The target is the HTH LytTR-type domain-containing protein from Jiulongibacter sediminis, and the binder is a nanobody.

Target sequence: MRNSNTLKNPEFRKRPFEMIHVGSRTELLPSEIVLISADISYSYIHLNDGRKLLVSTNIQKLQERLLGIKEMVRVHRSHMINVKYLKTFDEKRAALKNNLSCPISRRKKINLENALNN

Starting binder sequence, the first reference: QVKLEESGGGLVQAGRSLRLSCAASEHLFNAIGLGWFRQAPGKERESVAVIKQVGNSTSYADSVKGRFTISRDNAKKTLYLQMNSLKPEDTAVYYCAAILGQVDDDYSWGQGTQVTVSS

Backbone model:
Amino acid sequence: MRNSNTLKNPEFRKRPFEMIHVGSRTELLPSEIVLISADISYSYIHLNDGRKLLVSTNIQKLQERLLGIKEMVRVHRSHMINVKYLKTFDEKRAALKNNLSCPISRRKKINLENALNN
Amino acid sequence: QVKLEESGGGLVQAGRSLRLSCAASEHLFNAIGLGWFRQAPGKERESVAVIKQVGNSTSYADSVKGRFTISRDNAKKTLYLQMNSLKPEDTAVYYCAAILGQVDDDYSWGQGTQVTVSS
């Protein structure tokens, strides 16, 4: 059985290229993702609905698959965020939906500012 | 501990000016947006002015454009609303807000300050 998503309307279905592959059998819409955090060669993906997935795809590879999705921003060597779920940030940290937070590196803060500046 | 505290409201004659202030905790002042909202008796709360953290981007309700100015002081962690040429229609409780959600209308609110404009 390939997927459990049964919401099916071919004319109004989201375009397939909006989904990304995050593991061998798992695809997600970028809009479902709040935060990605690295764990050595694995990644945790924190979802909008509160679920936390462990995937074998590392954060660098996930970033490559998310290239072109303007809401997805690498903010730290170990963290990527969806800016749609950003609540607050300062020089060093971002706070996100679902009481999540992550560090922002000085070198990558510009990525966040560019994404928020349209 | 107060996280957002409005001040500067009161009774004022039409045509006059008033400046509202909002003292914010550091956490809420770092929200992606800060704003002023207002609610008149029997009406829904409405957006008055918003200022984004990144850049100097501001937006205003049509009913206040040209009369009201939102600004922020980062050193004092304070949000301001300068209200000029006040009209009786501006009578409302004014709320300071930290905008914590772009997709789900997640706000943190102050307790509000009354502005009453007499004709």

Every structure and every binding outcome below is computed from modelled complexes of the two chains; none has been measured.

## Mutant 1: A31R and D104W

Binder residues are counted sequentially along the chain. Ala31 sits in the first binding loop (CDR1) and Asp104 in the third (CDR3). What happens when the small alanine becomes a long, charged arginine and the acidic aspartate becomes a bulky tryptophan?

Result: The pair is predicted to impair binding, so the reference stays as it is. In the reference, Ala31 only grazes the target's Lys87 and Thr88, and Asp104 has no steady partner. The mutant's modelled pose is too uncertain to show what replaces them. One possible reason is that a negative charge is lost, and a positive one added, opposite a lysine-rich surface. The two substitutions cannot be separated.

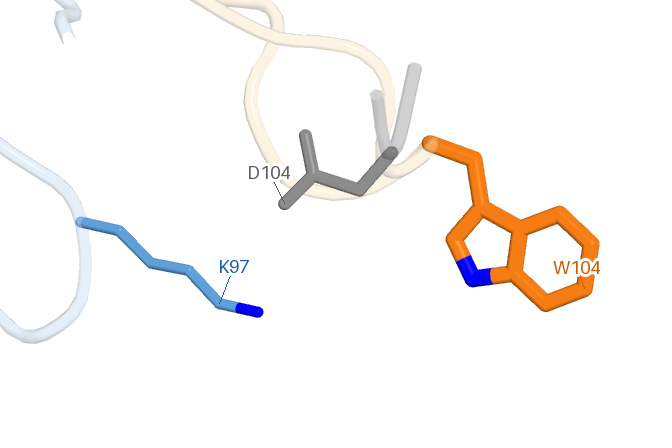
D104W, with the old side chain in gray, the new one in orange and the target's Lys97 in blue, the mutant laid onto the reference's pose. These views use one predicted model apiece and draw its polar contacts as dashes; a bond that most other predictions lack is treated as absent in the text.

## Mutant 2: N30D, L100S and Q102N

Three substitutions come together: N30D in CDR1, and L100S and Q102N in CDR3. One adds a negative charge, one swaps a greasy side chain for a small polar one, and one shortens an amide. How does the set fare?

Result: This mutant is predicted to bind more weakly. In the reference, the backbone of Asn30 hydrogen-bonds with the backbone of Phe89, Leu100 packs against Lys87, and the Gln102 side chain hydrogen-bonds to the backbone of Val83. None of these can be traced reliably in the mutant. Serine offers less greasy surface than leucine, which may contribute, but the loss belongs to the set. The reference is kept.

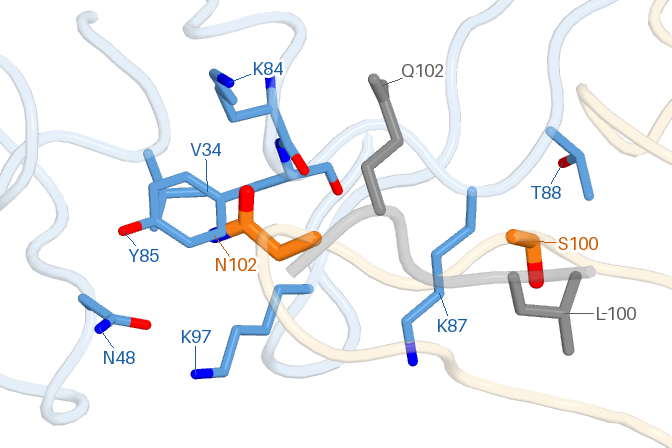
Q102N and L100S laid onto the reference's pose, with target residues including Val34, Lys84, Lys87 and Lys97.

## Mutant 3: A31P, L100F and D104G

Here Ala31 becomes the rigid proline, Leu100 the larger, aromatic phenylalanine, and Asp104 the bare glycine. Does this combination help?

Result: A predicted loss, and the reference does not change. It has Leu100 packed on the target's Lys87, with Ala31 lightly touching Lys87 and Thr88. The new contacts are not modelled with confidence. Glycine removes the acidic charge at position 104, as tryptophan did, and that may matter near the target's lysines. Phenylalanine is still greasy, so hydrophobicity alone does not secure a good result at position 100.

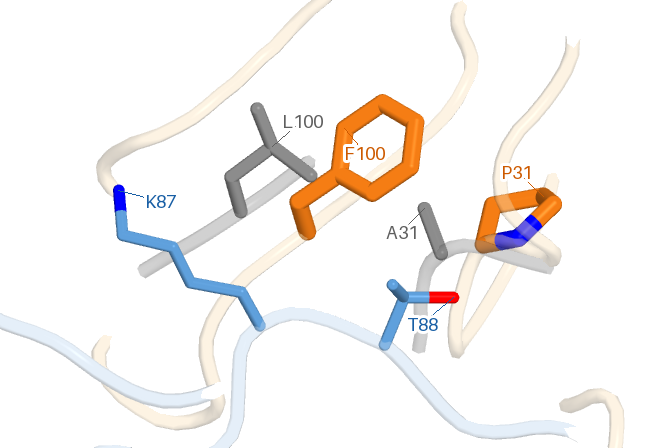
L100F and A31P beside the target's Lys87 and Thr88.

## Mutant 4: L100D

Now one substitution stands alone. Leu100, in CDR3, becomes aspartate, which is smaller and negatively charged. Could an acid do well here?

Result: On its own, L100D is predicted to impair binding. Leu100 packs against Lys87 in the reference, and no dependable placement emerges for Asp100. An acid near a lysine might look promising, but any attraction does not make up the difference. The likely reason is the loss of leucine's greasy surface, which can lie along the carbon chain of the lysine. Leu100 remains in the reference.

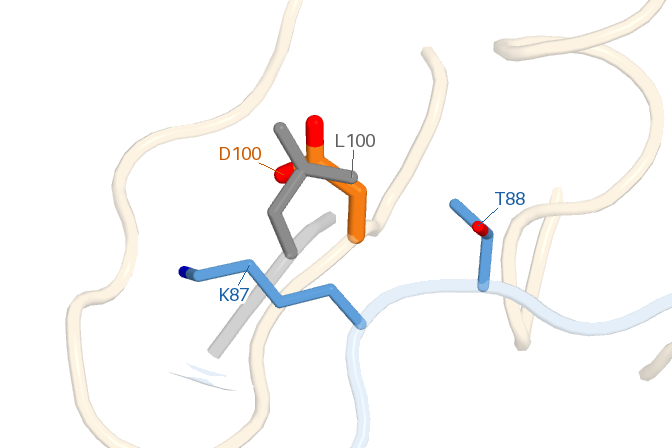
L100D beside the target's Lys87 and Thr88.

## Mutant 5: D104R

Asp104 is tested by itself, with arginine reversing its charge. What does the reversal do?

Result: D104R is predicted to be damaging. Asp104 makes no steady contact in the reference, so no broken contact accounts for the loss, and the mutant's own pose is unclear. Charge offers a plausible reading: arginine brings a positive group towards a surface carrying Lys84, Lys87 and Lys97, where repulsion is likely. The reference keeps Asp104.

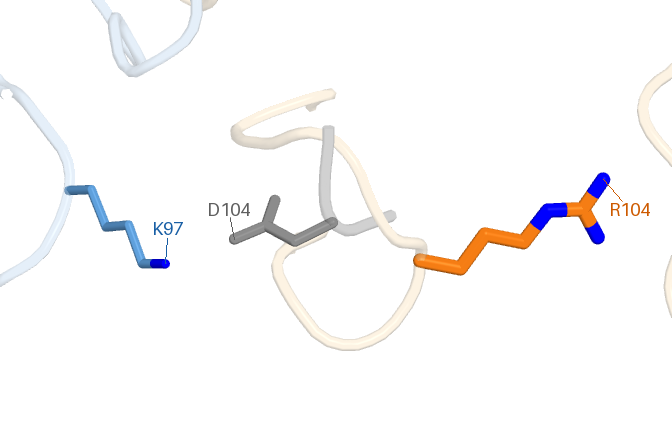
D104R laid onto the reference's pose, with the target's Lys97.

## Mutant 6: Q102L

Gln102, in CDR3, becomes leucine. The two are similar in size, but the polar amide gives way to a purely greasy side chain. Is the exchange worthwhile?

Result: Yes, by a large margin: Q102L is predicted to bind far more tightly and becomes the new reference. The cost is visible, since the hydrogen bond from the Gln102 side chain to the backbone of Val83 disappears. Leu102 makes only light contact with Val83 and Lys84, while Asp104 gains a salt bridge with Lys97. A greasy side chain probably suits the neighbourhood of Val83, though these contacts explain the size of the gain only in part.

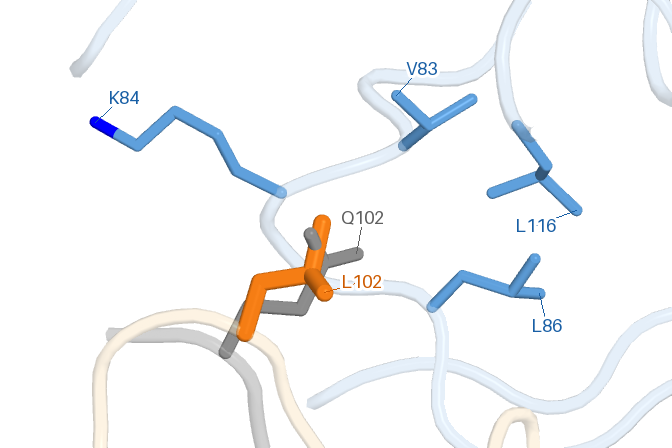
Q102L beside the target's Val83, Lys84, Leu86 and Leu116.

## Mutant 7: A31T, Q53I and D106Q

With Leu102 in place, three more substitutions are made. A31T adds a small polar group in CDR1, Q53I replaces an amide with a greasy branched side chain in CDR2, and D106Q removes a charge in CDR3. What is the combined effect?

Result: The mutant is predicted to bind far more weakly. In the reference, Gln53 packs on Phe89, and Asp106 forms a salt bridge with Lys87. No trustworthy pose shows what follows. Glutamine carries no charge and so cannot keep that salt bridge, which is a likely part of the loss, but the other two substitutions may share in it. The reference stands.

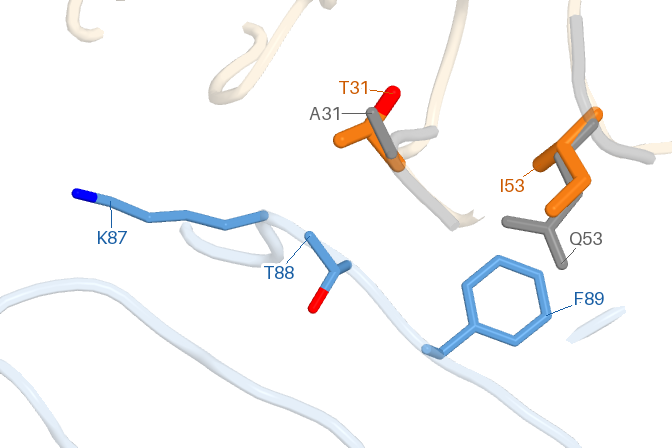
A31T and Q53I laid onto the reference's pose, with the target's Lys87, Thr88 and Phe89.

## Mutant 8: Q53K

Position 53 in CDR2 is now changed alone, from neutral glutamine to longer, positively charged lysine. Does the target respond?

Result: Hardly at all; Q53K is predicted to be tolerated, with binding about the same. Lys53 still packs on Phe89, as Gln53 does, and its side chain adds a hydrogen bond to the backbone of Phe89. That extra bond would suggest a gain, and the contacts do not explain why none is predicted. With no improvement, the reference keeps Gln53.

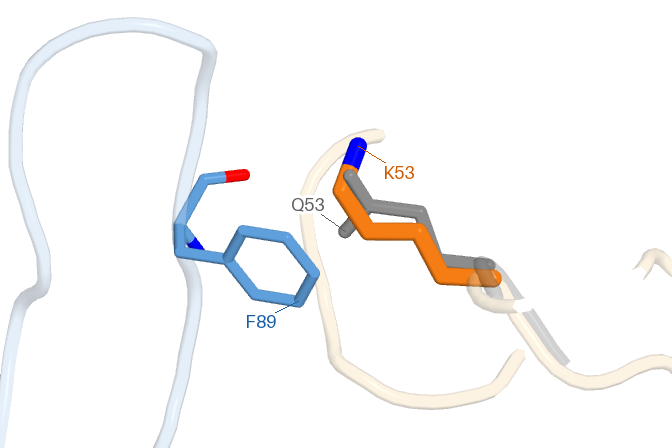
Q53K beside the target's Phe89.

## Mutant 9: Q53M and L100H

Gln53 becomes methionine, which is flexible and greasy, while Leu100 becomes histidine, which is polar and aromatic. What do they do together?

Result: A large predicted loss. The reference has Gln53 against Phe89 and Leu100 against Lys87, and the model gives no clear view of either replacement. Histidine is more polar than leucine, so it may cover the lysine's carbon chain less well. The share owed to Q53M remains unknown. Neither substitution is carried forward.

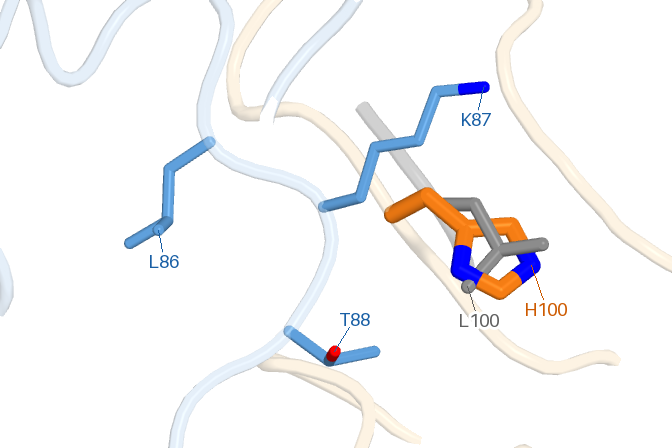
L100H beside the target's Leu86, Lys87 and Thr88.

## Mutant 10: Q53K, D105P and D106E

Q53K returns, joined by two CDR3 substitutions: D105P, which swaps an acid for a rigid proline, and D106E, which keeps the charge on a longer side chain. Does the company change the outcome?

Result: This mutant is predicted to improve binding, and all three substitutions enter the reference. Lys53 again packs on Phe89 and hydrogen-bonds to its backbone. Glu106 retains the salt bridge with Lys87, and position 105 has no steady contact before or after. Elsewhere, Leu102 now packs on Val83, while Asp104 gives up its salt bridge with Lys97. Since Q53K alone makes no real difference, the gain probably depends on D105P, D106E or the combination; which one is unresolved.

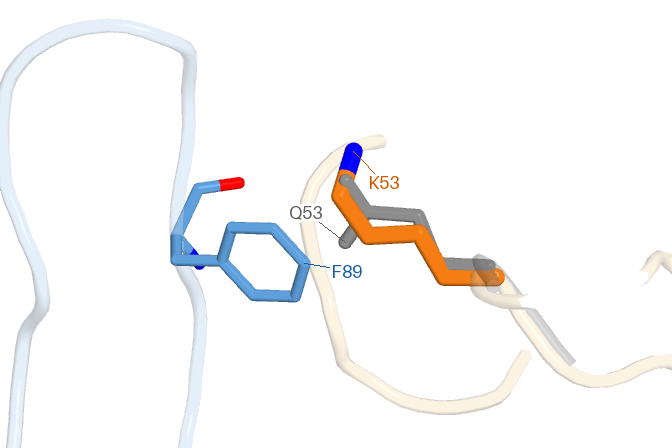
Q53K beside the target's Phe89.

## Mutant 11: V54F and I99V

Val54, in CDR2, becomes the much larger phenylalanine, and Ile99, in CDR3, becomes the slightly smaller valine. Is more bulk at position 54 useful?

Result: The pair is predicted to impair binding. Val54 packs on Phe89, Glu113, Leu116 and Asn117; Phe54 keeps the last three but loses Phe89. Position 99 merely brushes Lys87 in both cases. The larger ring may fit less well among these neighbours, although I99V was never tested apart from it. The reference retains Val54 and Ile99.

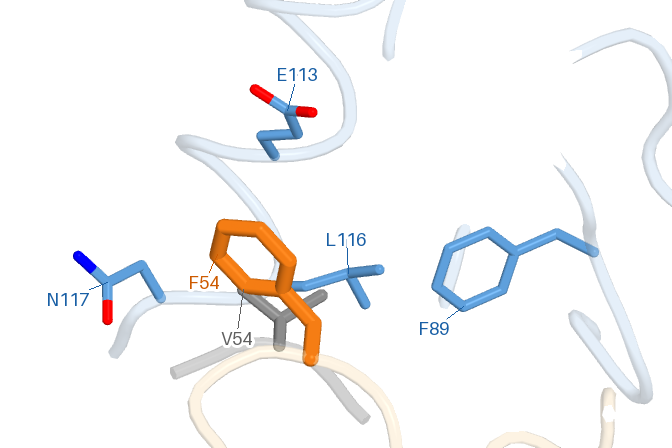
V54F beside the target's Phe89, Glu113, Leu116 and Asn117.

## Mutant 12: A31Y, L102I and V103Q

A31Y introduces a large aromatic side chain in CDR1. In CDR3, L102I changes only the shape of a greasy side chain, and V103Q makes its neighbour polar. How does the target take all three?

Result: Badly, with binding predicted to be far weaker. In the reference, Leu102 packs on Val83 and Leu116, and Val103 packs on Lys84. The mutant's contacts cannot be read with confidence. Exchanging greasy Val103 for a polar amide may cost some packing, but nothing here isolates it from A31Y or L102I. The reference is unchanged.

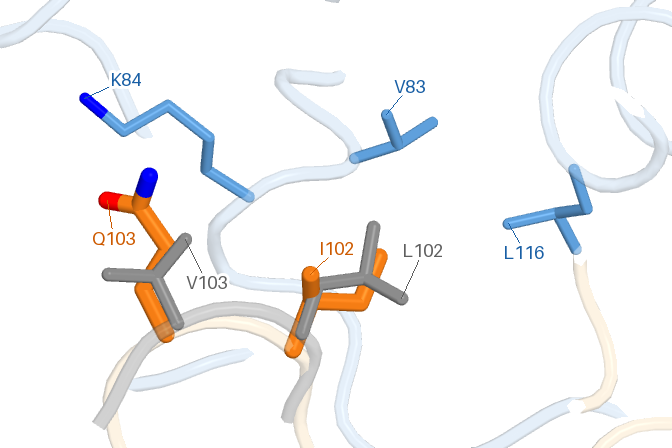
L102I and V103Q beside the target's Val83, Lys84 and Leu116.

## Mutant 13: I32W

Ile32, in CDR1, becomes tryptophan, the largest side chain. Both are hydrophobic, so what does size alone do?

Result: I32W is predicted to be severely damaging. The backbone hydrogen bond between position 32 and Lys87 survives, but the packing of Ile32 on Leu86 is lost, and Leu102 no longer packs on Val83. Tryptophan is probably too large for the space isoleucine fills. Ile32 stays in the reference.

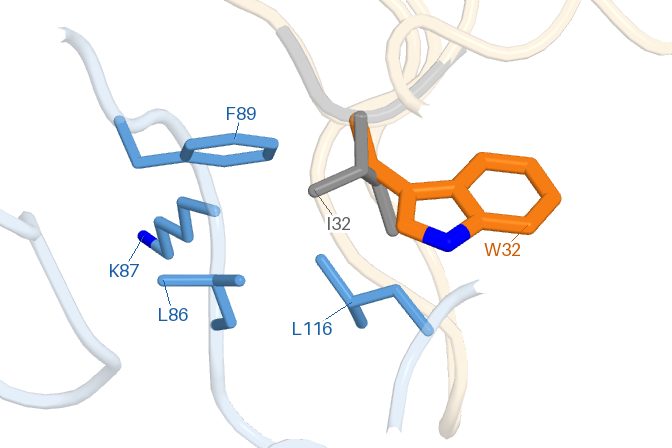
I32W beside the target's Leu86, Lys87, Phe89 and Leu116.

## Mutant 14: L100M and G101L

Two neighbours in CDR3 change. Leu100 becomes methionine, greasy but unbranched, and Gly101 gains a full leucine side chain. Does the extra surface find a place?

Result: It does, and the mutant is predicted to bind more tightly. Met100 packs on Thr88 as well as Lys87. Gly101 only skims Leu86 and Lys87, whereas Leu101 packs on Tyr85 and Lys87, and its backbone hydrogen-bonds with that of Leu86. Added greasy contact is a likely reason, shared between the two. Both substitutions join the reference.

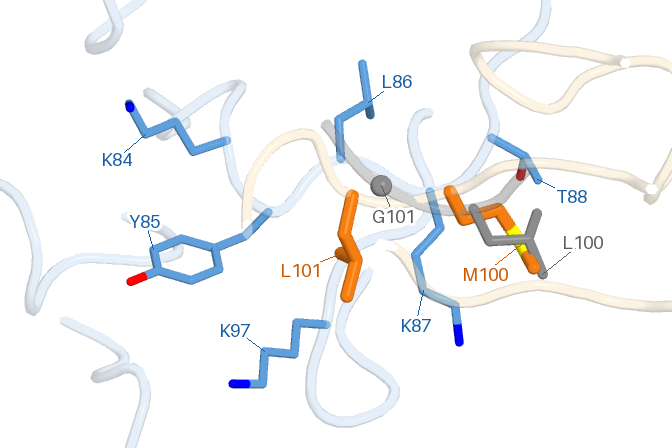
G101L and L100M with target residues including Tyr85, Leu86, Lys87 and Thr88.

## Mutant 15: I32D, I99D and L101W

Two isoleucines, one in CDR1 and one in CDR3, become aspartate, and the new Leu101 becomes tryptophan. Can the acids exploit the nearby lysines?

Result: Not according to the prediction, which is a large loss. The reference has Ile32 packed on Leu86, Ile99 lightly touching Lys87, and Leu101 packed on Tyr85 and Lys87. The mutant's pose is too doubtful to compare. Placing a charge where Ile32 meets greasy Leu86 is a probable cost, though the blame cannot be divided. The reference is retained.

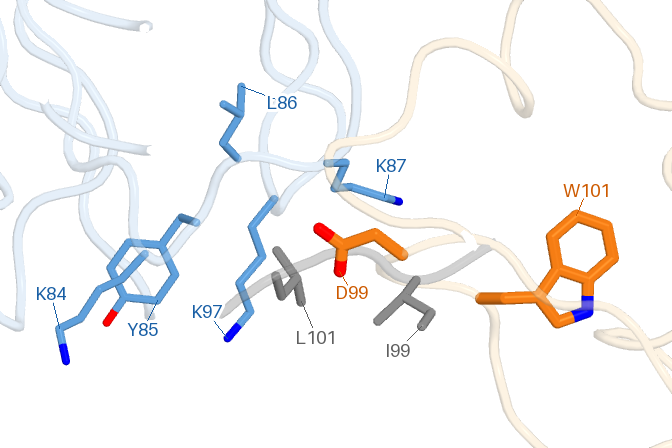
L101W and I99D laid onto the reference's pose, with target residues including Tyr85, Leu86, Lys87 and Lys97.

## Mutant 16: V54N, M100H and L102W

One greasy side chain in CDR2 and two in CDR3 are replaced: V54N brings a polar amide, M100H a polar ring, and L102W a large aromatic. What becomes of binding?

Result: It is predicted to be far weaker. In the reference, Val54 packs on Phe89, Glu113, Leu116 and Asn117, Met100 on Lys87 and Thr88, and Leu102 on Val83 and Lys84. The replacements have no reliable placement. Two of them are more polar than what they replace, which may weaken the packing, but no single culprit can be named. The reference holds.

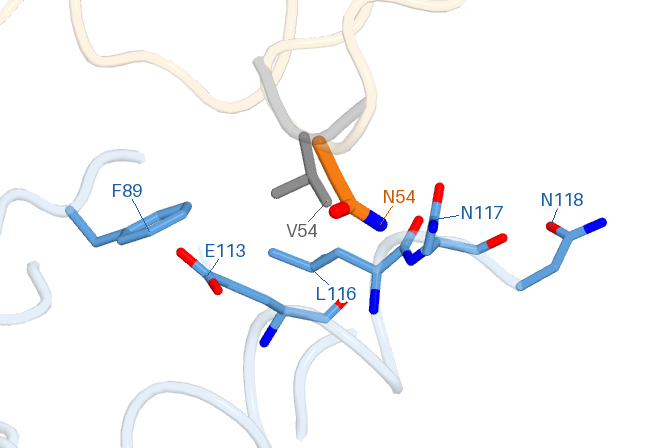
V54N laid onto the reference's pose, with the target's Phe89, Glu113, Leu116, Asn117 and Asn118.

## Mutant 17: I32V and L101N

I32V trims one carbon from a greasy side chain in CDR1, and L101N puts a polar amide in place of leucine in CDR3. Is this gentler pair acceptable?

Result: No; a large loss is predicted. Val32 packs on Leu86 and Phe89 and keeps the backbone bond with Lys87. Asn101 keeps its backbone bond with Leu86, and its side chain hydrogen-bonds to the backbone of Lys84, but the packing on Tyr85 and Lys87 is gone. Lys53 loses its hydrogen bond to Phe89, and Leu102 loses both its packing on Val83 and its backbone bond with Lys84. The polar side chain at 101 is a likely contributor, though I32V is not excluded. Neither substitution is kept.

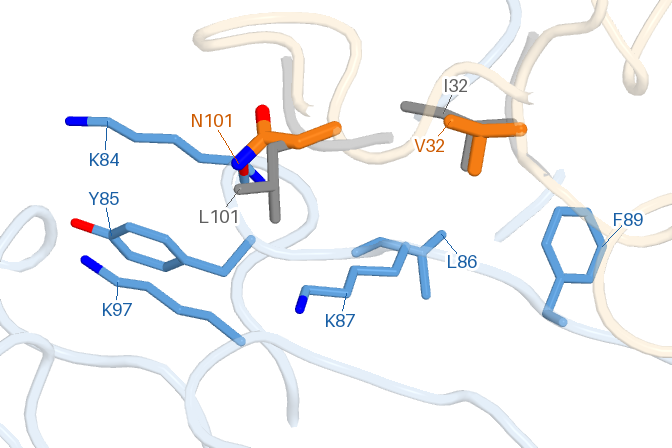
L101N and I32V with target residues including Lys84, Tyr85, Leu86, Lys87 and Phe89.

## The best design

The best design is the reference left by L100M and G101L. It differs from the start by Q53K, L100M, G101L, Q102L, D105P and D106E, and is predicted to bind far more tightly.

Best binder sequence: QVKLEESGGGLVQAGRSLRLSCAASEHLFNAIGLGWFRQAPGKERESVAVIKKVGNSTSYADSVKGRFTISRDNAKKTLYLQMNSLKPEDTAVYYCAAIMLLVDPEYSWGQGTQVTVSS

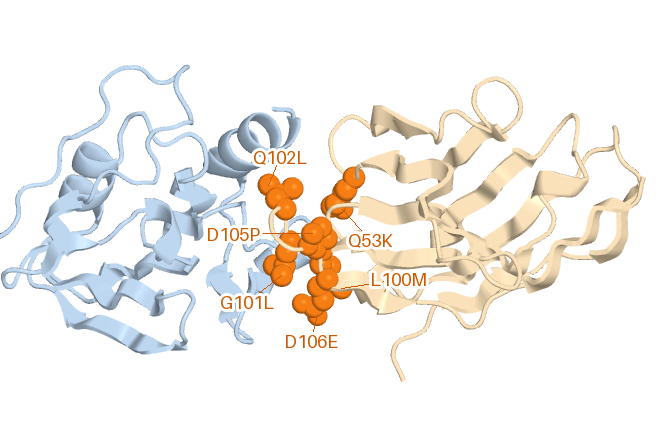
The whole complex, with the target in pale blue, the binder in pale orange and the side chains that differ from the start as orange spheres.

## What this target wants from a binder

The predictions favor a mostly greasy surface laid along target residues Val83 to Phe89 and reaching Leu116, with an acid placed for Lys87.

In CDR3, position 102 favors leucine: the change from glutamine is a large predicted gain on its own, while isoleucine and tryptophan appear only in losing sets. Position 100 favors a flexible greasy side chain such as leucine or methionine; aspartate is predicted to be worse by itself, and serine, histidine and phenylalanine fail only in company. Leucine at 101 arrives with the methionine, so they share credit. Position 106 appears to need an acid for Lys87, and position 104 is best left acidic, since arginine alone is predicted to hurt.

In CDR1, isoleucine at 32 suits Leu86, and tryptophan there is predicted to be severely damaging. In CDR2, valine at 54 fits between Phe89 and the helix residues Glu113, Leu116 and Asn117, while position 53 accepts glutamine or lysine equally well.

What to avoid, then, is oversized side chains at 32, polar or charged ones where the binder packs, and positive charge at 104 facing the target's lysines. Changes at Ala31 never appear in a winning set, but none is tested alone, so that caution remains tentative.